Side-chain changes in a minibinder against SsrA-binding protein

The starting design was a 67-residue minibinder that laid its first two strands, a loop and a helix against bacterial SsrA-binding protein. All structures and binding effects were computed rather than measured.

Target sequence: MNDRIVGRNRKALFKYQIMSRIEAGLVLKGSEVKSLRGGHVGFEDSYAIIRNGEVFLRSLHIAGYDKARGGGHDPVAERKLLLKRHEIRKLEQKVLQKGVTLIPMTVYFKDGWAKVELALATGKRKYDKRRAIMEREQKRDLARVQKMKKRWTG

Starting design: EERIIATLLLELNGKEYIVLAVQPEGETDVRYYVVHIDEEDVPADEEEYEELKRRFREKVEEFYENQ

Structure prediction before any mutation:
Amino acid sequence: MNDRIVGRNRKALFKYQIMSRIEAGLVLKGSEVKSLRGGHVGFEDSYAIIRNGEVFLRSLHIAGYDKARGGGHDPVAERKLLLKRHEIRKLEQKVLQKGVTLIPMTVYFKDGWAKVELALATGKRKYDKRRAIMEREQKRDLARVQKMKKRWTG
Amino acid sequence: EERIIATLLLELNGKEYIVLAVQPEGETDVRYYVVHIDEEDVPADEEEYEELKRRFREKVEEFYENQ
């Protein structure tokens, strides 16, 4: 199997200052592999999070595969990334810093693996659209919880 | 339910295969699905399946040893 770049996040360098980069494995369904082989990846609004010691890639667009039986895949499904435990621990410490996020930079195949290059990054602009969306979602979730508590305590 | 724990693209006999390792919830055993990359629902034959499973295990072992 030859190494091959599938796609690059071409706009990331306009939006973010890159602090460091790390390679991760990308766990995919069969239909997702087929779409990536055709180059059908989109990076708009994608980012990675760490949850319970595991790393997940959110909002990476992998186009549906029309020939798949059983419905294929959700184009923007959350996907698990493979890293060593010590790598995940280091990333956890760094993403605790305010304004630091994990951004996919490149998706490629290497030695049979689907891989993604993640970047630790900070926004270049005060009003980063992606960060504002994530903050809005967090505020919405907190307001919903607080509204429920107010009803019960009030 | 079955969780995909690893995915590899492997070549055997000039053909490319997608190999999925899955683990059903609550089990420690791993099951393998091996299909031709060009036809999602066409499984590898038994000899191809066993060889691709062996290569999959080797690559996963190398991944954790070298990472």

The binder's first strand ran along target V27 to K29 and reached G112 and W113. Its second strand faced the target helix bearing G30, V33, K34 and R37, while its own helix rested on target L82 and W113. Each mutant was made from the best design so far, called the parent, and only improvements were carried forward.

The first mutant changed I to G at position 18, in the second strand, and this produced weaker predicted binding. I18 had rested against target G30, V33 and K34, and the mutant could not be placed reliably. Glycine probably left that part of the helix uncovered and may also have loosened the strand.

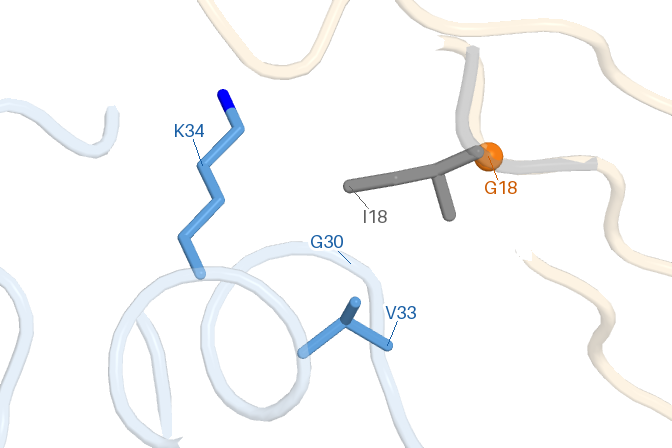
I to G at position 18, with the old residue in gray, the new in orange and target G30, V33 and K34 in blue. Here and below, any dashes link polar atoms that lie close in one sampled model; some don't hold up in repeat predictions, and the text doesn't count them.

Following E to D at position 16 and H to Q at position 36, the binder was predicted to bind much more weakly. E16, in the second strand, had formed a salt bridge with target R37, whereas H36, in the third, only grazed target K34. No dependable binding arrangement emerged. The shorter aspartate may have fallen short of the arginine, but the two mutations were not separated.

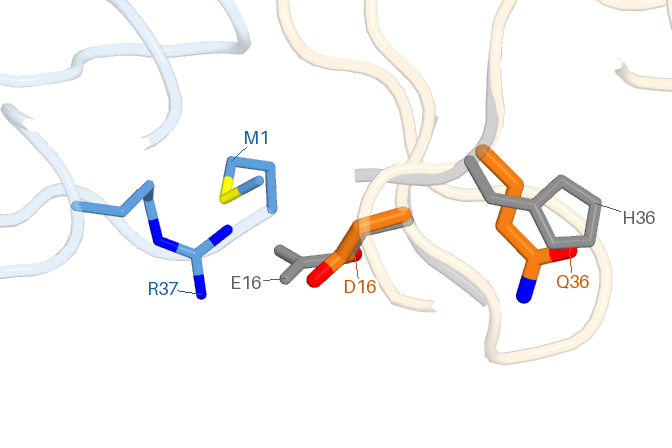
E to D at position 16 and H to Q at position 36, with target M1 and R37.

With L to I at position 8 and E to D at position 65, recognition of the target was expected to deteriorate. L8, in the first strand, had lain against target G112 and W113, while loop residue E65 had no lasting partner. The mutant's placement was uncertain. Isoleucine branches closer to the backbone and perhaps fitted less well, although either mutation could have been responsible.

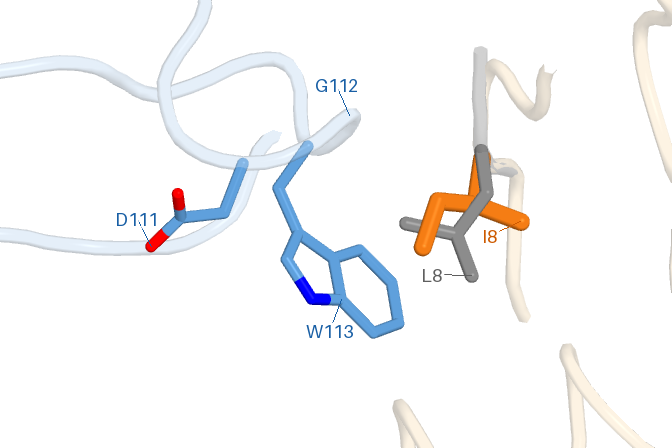
L to I at position 8, with target D111, G112 and W113.

What E to R at position 16 produced was much weaker predicted binding. The acid that had paired with target R37 became a positive residue, and no clear complex was obtained. Repulsion between the two arginines was a likely cause.

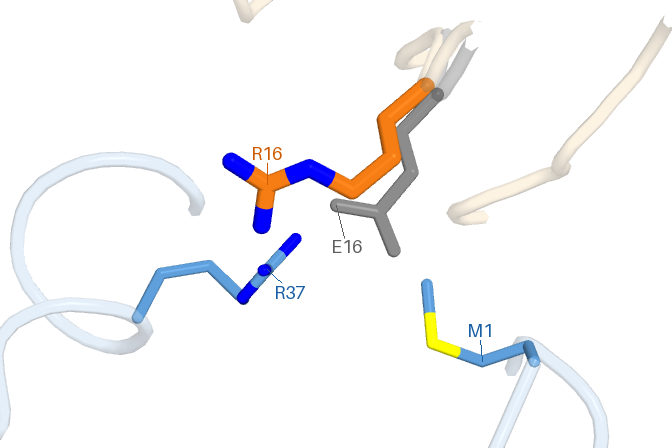
E to R at position 16, with target M1 and R37.

After L to D at position 8, the modelled binder bound far more weakly. Leucine had offered a nonpolar surface to target G112 and W113, and the mutant found no convincing position. Burying a charge beside the tryptophan ring would presumably have been costly.

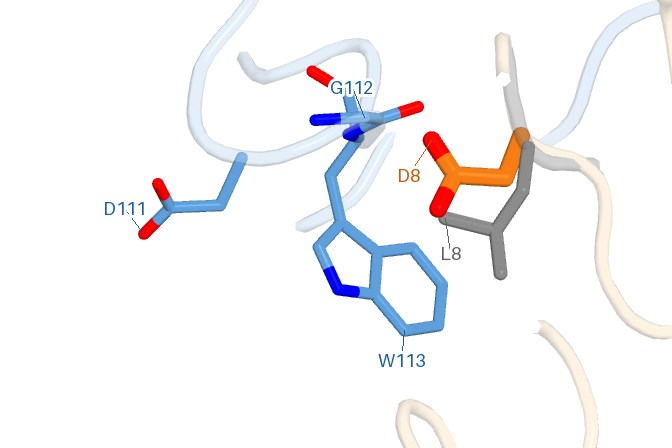
L to D at position 8, with target D111, G112 and W113.

When I was changed to Q at position 18, predicted recognition deteriorated sharply. No trustworthy arrangement replaced the packing against target G30, V33 and K34. Since both glycine and the larger, polar glutamine fell short, the site appeared to need specifically nonpolar bulk.

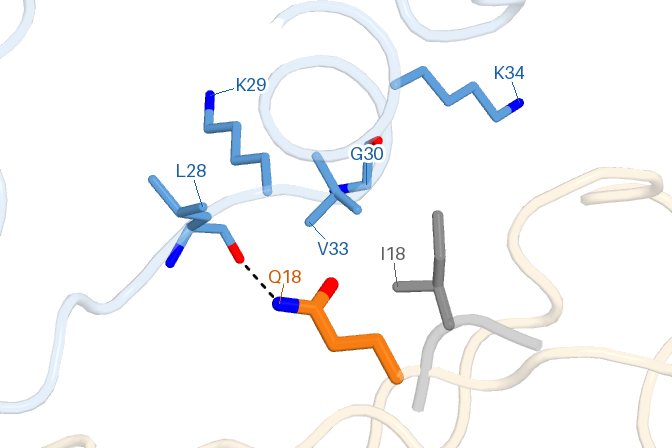
I to Q at position 18, with target G30, V33 and K34.

The mutation F to R at position 63, in the binder's helix, produced much weaker computed binding. The phenyl ring had leaned on target L82, and the mutant had no well-defined place on the target. A flexible, charged side chain was probably a poor partner for that leucine.

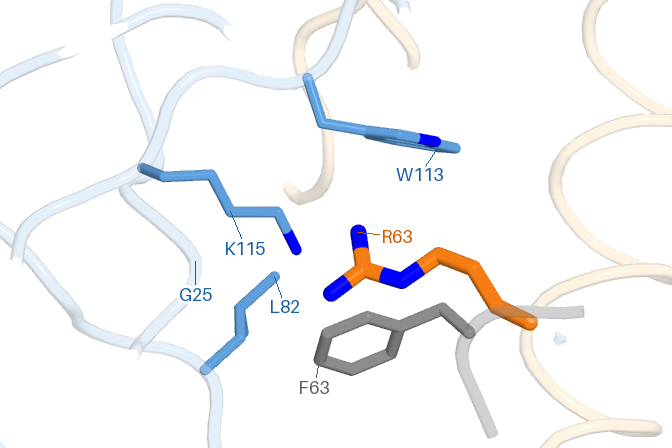
F to R at position 63, with target G25, L82, W113 and K115.

Following L to W at position 9, in the first strand, the binder was predicted to bind far more weakly. L9 had fitted against target R37 and F109 while its backbone hydrogen-bonded to that of target G112. The mutant's orientation was unresolved, but the large indole may have crowded the site and pushed the backbones apart.

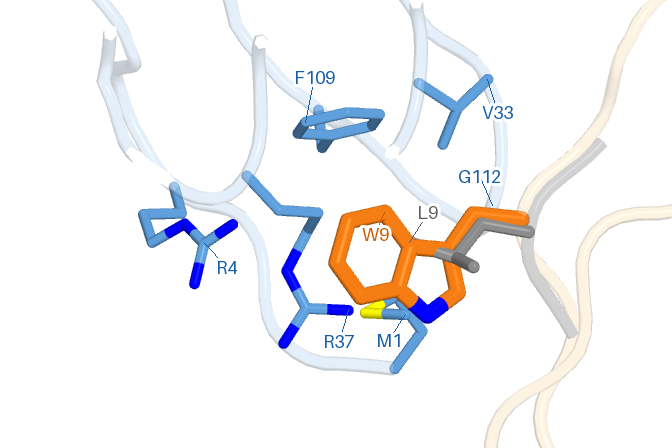
L to W at position 9, with target V33, R37, F109 and G112.

With I to L at position 37, in a binder loop, recognition was expected to improve, and this mutant became the parent. Both side chains lay against target R37, so the contacts did not explain the gain. Leucine's shape may simply have suited the nonpolar stem of the arginine better.

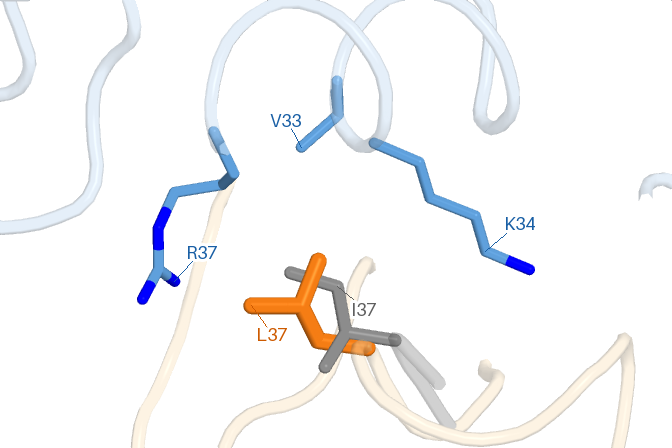
I to L at position 37, with target V33, K34 and R37.

Together, I to A at position 5 and E to Y at position 16 produced much weaker predicted binding. I5, in the first strand, had only brushed target V27 and L82, whereas E16 had supplied the salt bridge to target R37. The complex could not be modelled with confidence. Every mutant lacking E16 had fared badly, which pointed to the lost glutamate, although the alanine may have contributed.

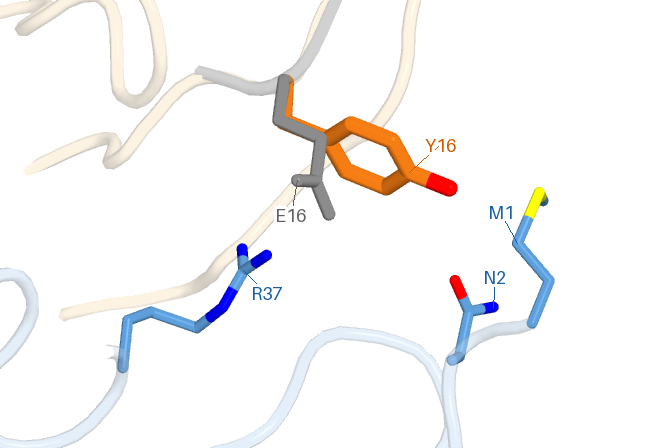
E to Y at position 16, with target M1, N2 and R37.

After E to R at position 11 and E to L at position 65, the modelled binder bound more weakly. In the parent, E11 of the first strand made glancing contact with target M1, as did E65 with target K84, and neither replacement kept a partner. Removing two acids may have reduced attraction to a target rich in lysine and arginine, but such slight contacts offered no firm explanation.

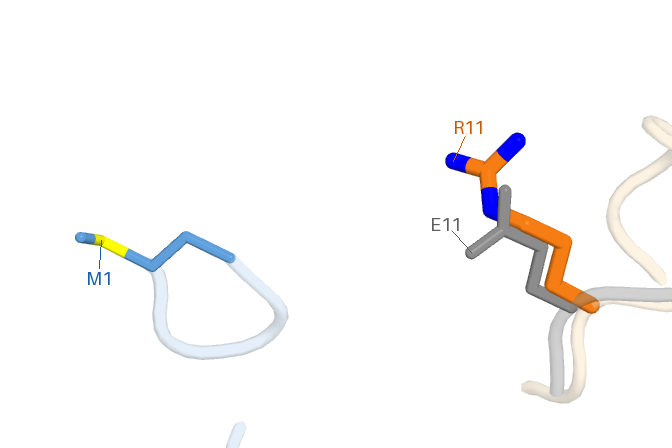
E to R at position 11, with target M1.

When I was changed to L at position 5, predicted recognition improved, and the mutation was kept. Leucine skimmed target V27 and L82 just as isoleucine had. The contacts therefore gave no reason for the gain, which might have come from packing within the binder.

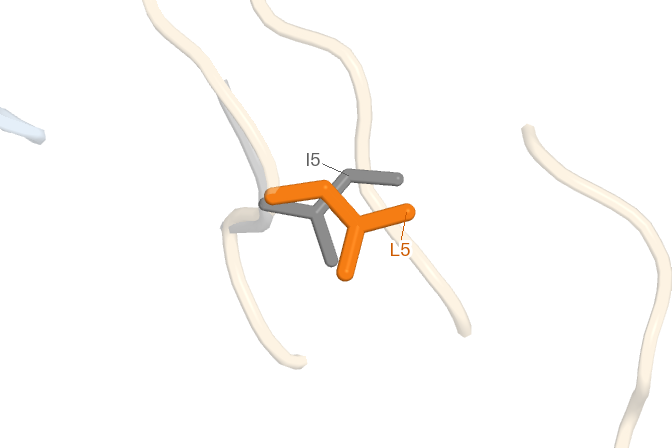
I to L at position 5, with no target residue near enough to be drawn.

What R to E at position 3 and E to D at position 39 produced was tighter predicted binding, and both passed into the parent. R3, in the first strand, had formed a salt bridge with target E54 while lying near the like charge of target K80. E3 reversed this, pairing with K80 and lying near E54. Loop position 39 had no stable contact before or after, but neighbouring E40 gained a salt bridge with target K34. The lysine may have been the better partner for position 3, although neither mutation was tested alone.

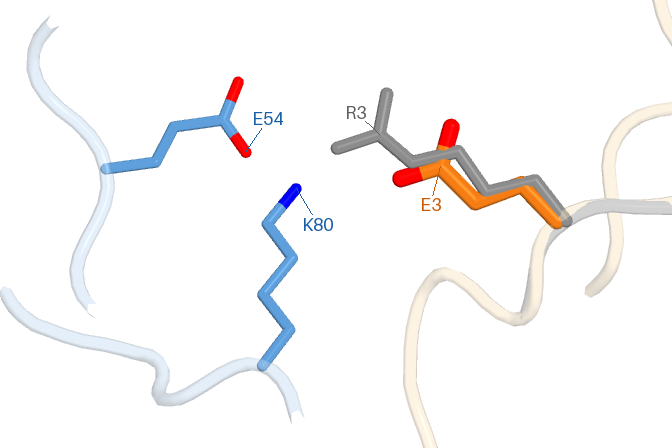
R to E at position 3, with target E54 and K80.

Following E to D at position 3, the binder was expected to bind more weakly. The salt bridge with target K80 disappeared, and aspartate found nothing in its place. Because the charge was unchanged, the extra reach of glutamate seemed to matter.

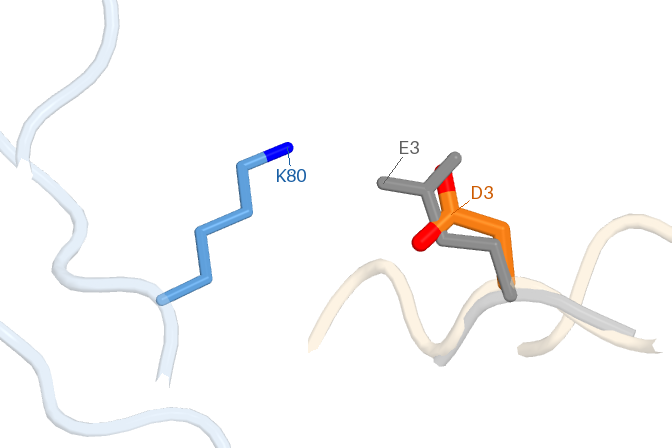
E to D at position 3, with target K80.

With V to E at position 35 and Y to F at position 64, computed recognition improved, giving a new parent. V35, in the third strand, had made no consistent contact, whereas E35 lightly met target G30 and K34. In the helix, Y64 had only grazed target L82 and L83, but F64 settled against L82. Elsewhere, binder L20 came to rest on target K29 and binder D39 hydrogen-bonded to target Y65, while E40 lost its bridge to target K34. Removing the hydroxyl may have let the ring sit closer to the leucine, and the new acid may have suited the nearby lysine, but the credit could not be divided.

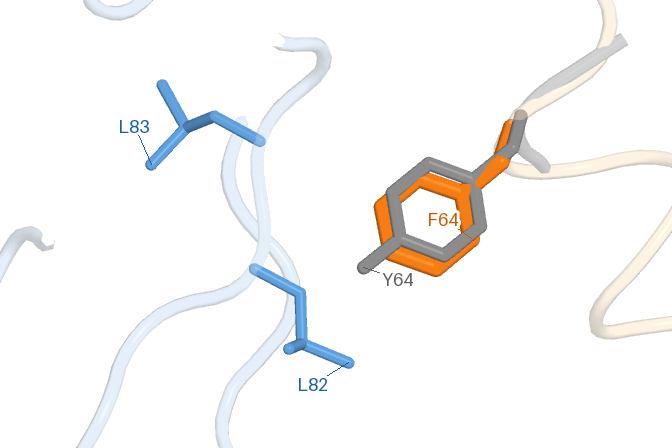
Y to F at position 64, with target L82 and L83.

The mutation E to D at position 40 left predicted binding essentially unaltered, and the parent was retained. This loop glutamate no longer had a regular partner on the target, and aspartate gained none, so shortening it apparently cost little.

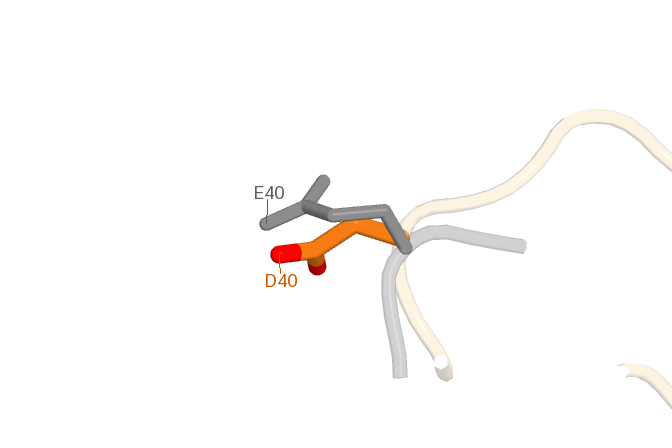
E to D at position 40, with no target residue near enough to be drawn.

After L to G at position 20, in the second strand, the modelled binder bound more weakly. The packing against target K29 vanished, as did that of binder L8 on target G112, F63 on target G25 and F64 on target L82. Losses so widely spread suggested that the leucine also helped hold the binder's strands and helix in position.

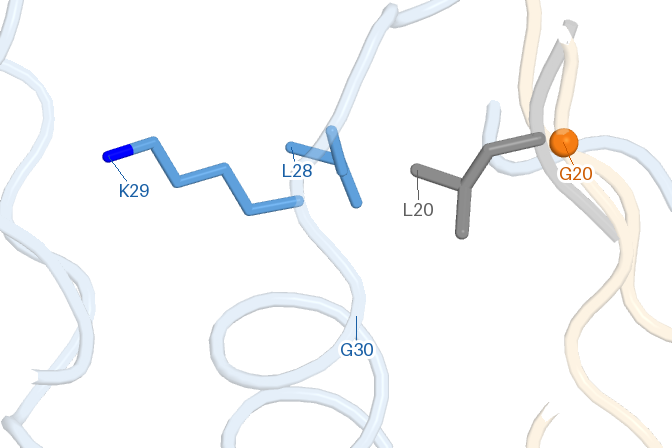
L to G at position 20, with target L28, K29 and G30.

When Q was changed to E at position 67, recognition was expected to continue about as before, and the mutation was not kept. Q67, the binder's last residue, had just reached target K84. E67 lay against target K84 and R85 and hydrogen-bonded to the R85 backbone. The added contacts brought no clear benefit, perhaps because a chain end is mobile and exposed to water.

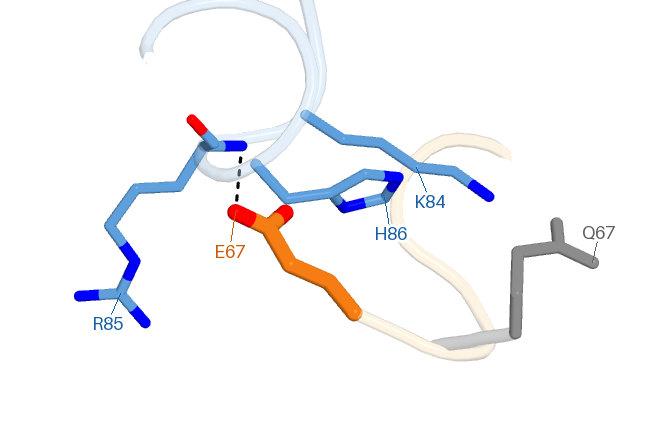
Q to E at position 67, with target K84, R85 and H86.

The best design thus carried R to E at position 3, I to L at positions 5 and 37, V to E at position 35, E to D at position 39 and Y to F at position 64. It was predicted to bind far better than the starting design, and its interface was modelled with confidence.

Final design: EEEILATLLLELNGKEYIVLAVQPEGETDVRYYVEHLDDEDVPADEEEYEELKRRFREKVEEFFENQ

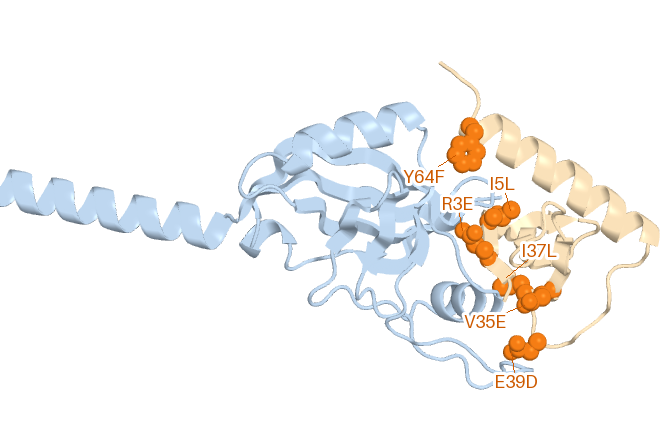
The final complex, with the target in pale blue, the binder in pale orange and the side chains that differ from the start as orange spheres.

Overall, the predictions favored a binder with a closely fitted nonpolar centre: L8 against target G112 and W113, L9 against target R37 and F109, I18 against the target helix and L20 against target K29. They favored F63 on target L82, and leucine over isoleucine at positions 5 and 37. Around this centre they favored acids long enough to reach the target's basic residues, with E16 meeting R37 and E3 meeting K80. E35, D39 and F64 belonged to improved mutants, but were supported only in combination with other mutations. The changes to avoid were charged or polar residues in the nonpolar centre, glycine in the second strand, a bulky ring at position 9, and shortening or replacing the glutamates at positions 3 and 16.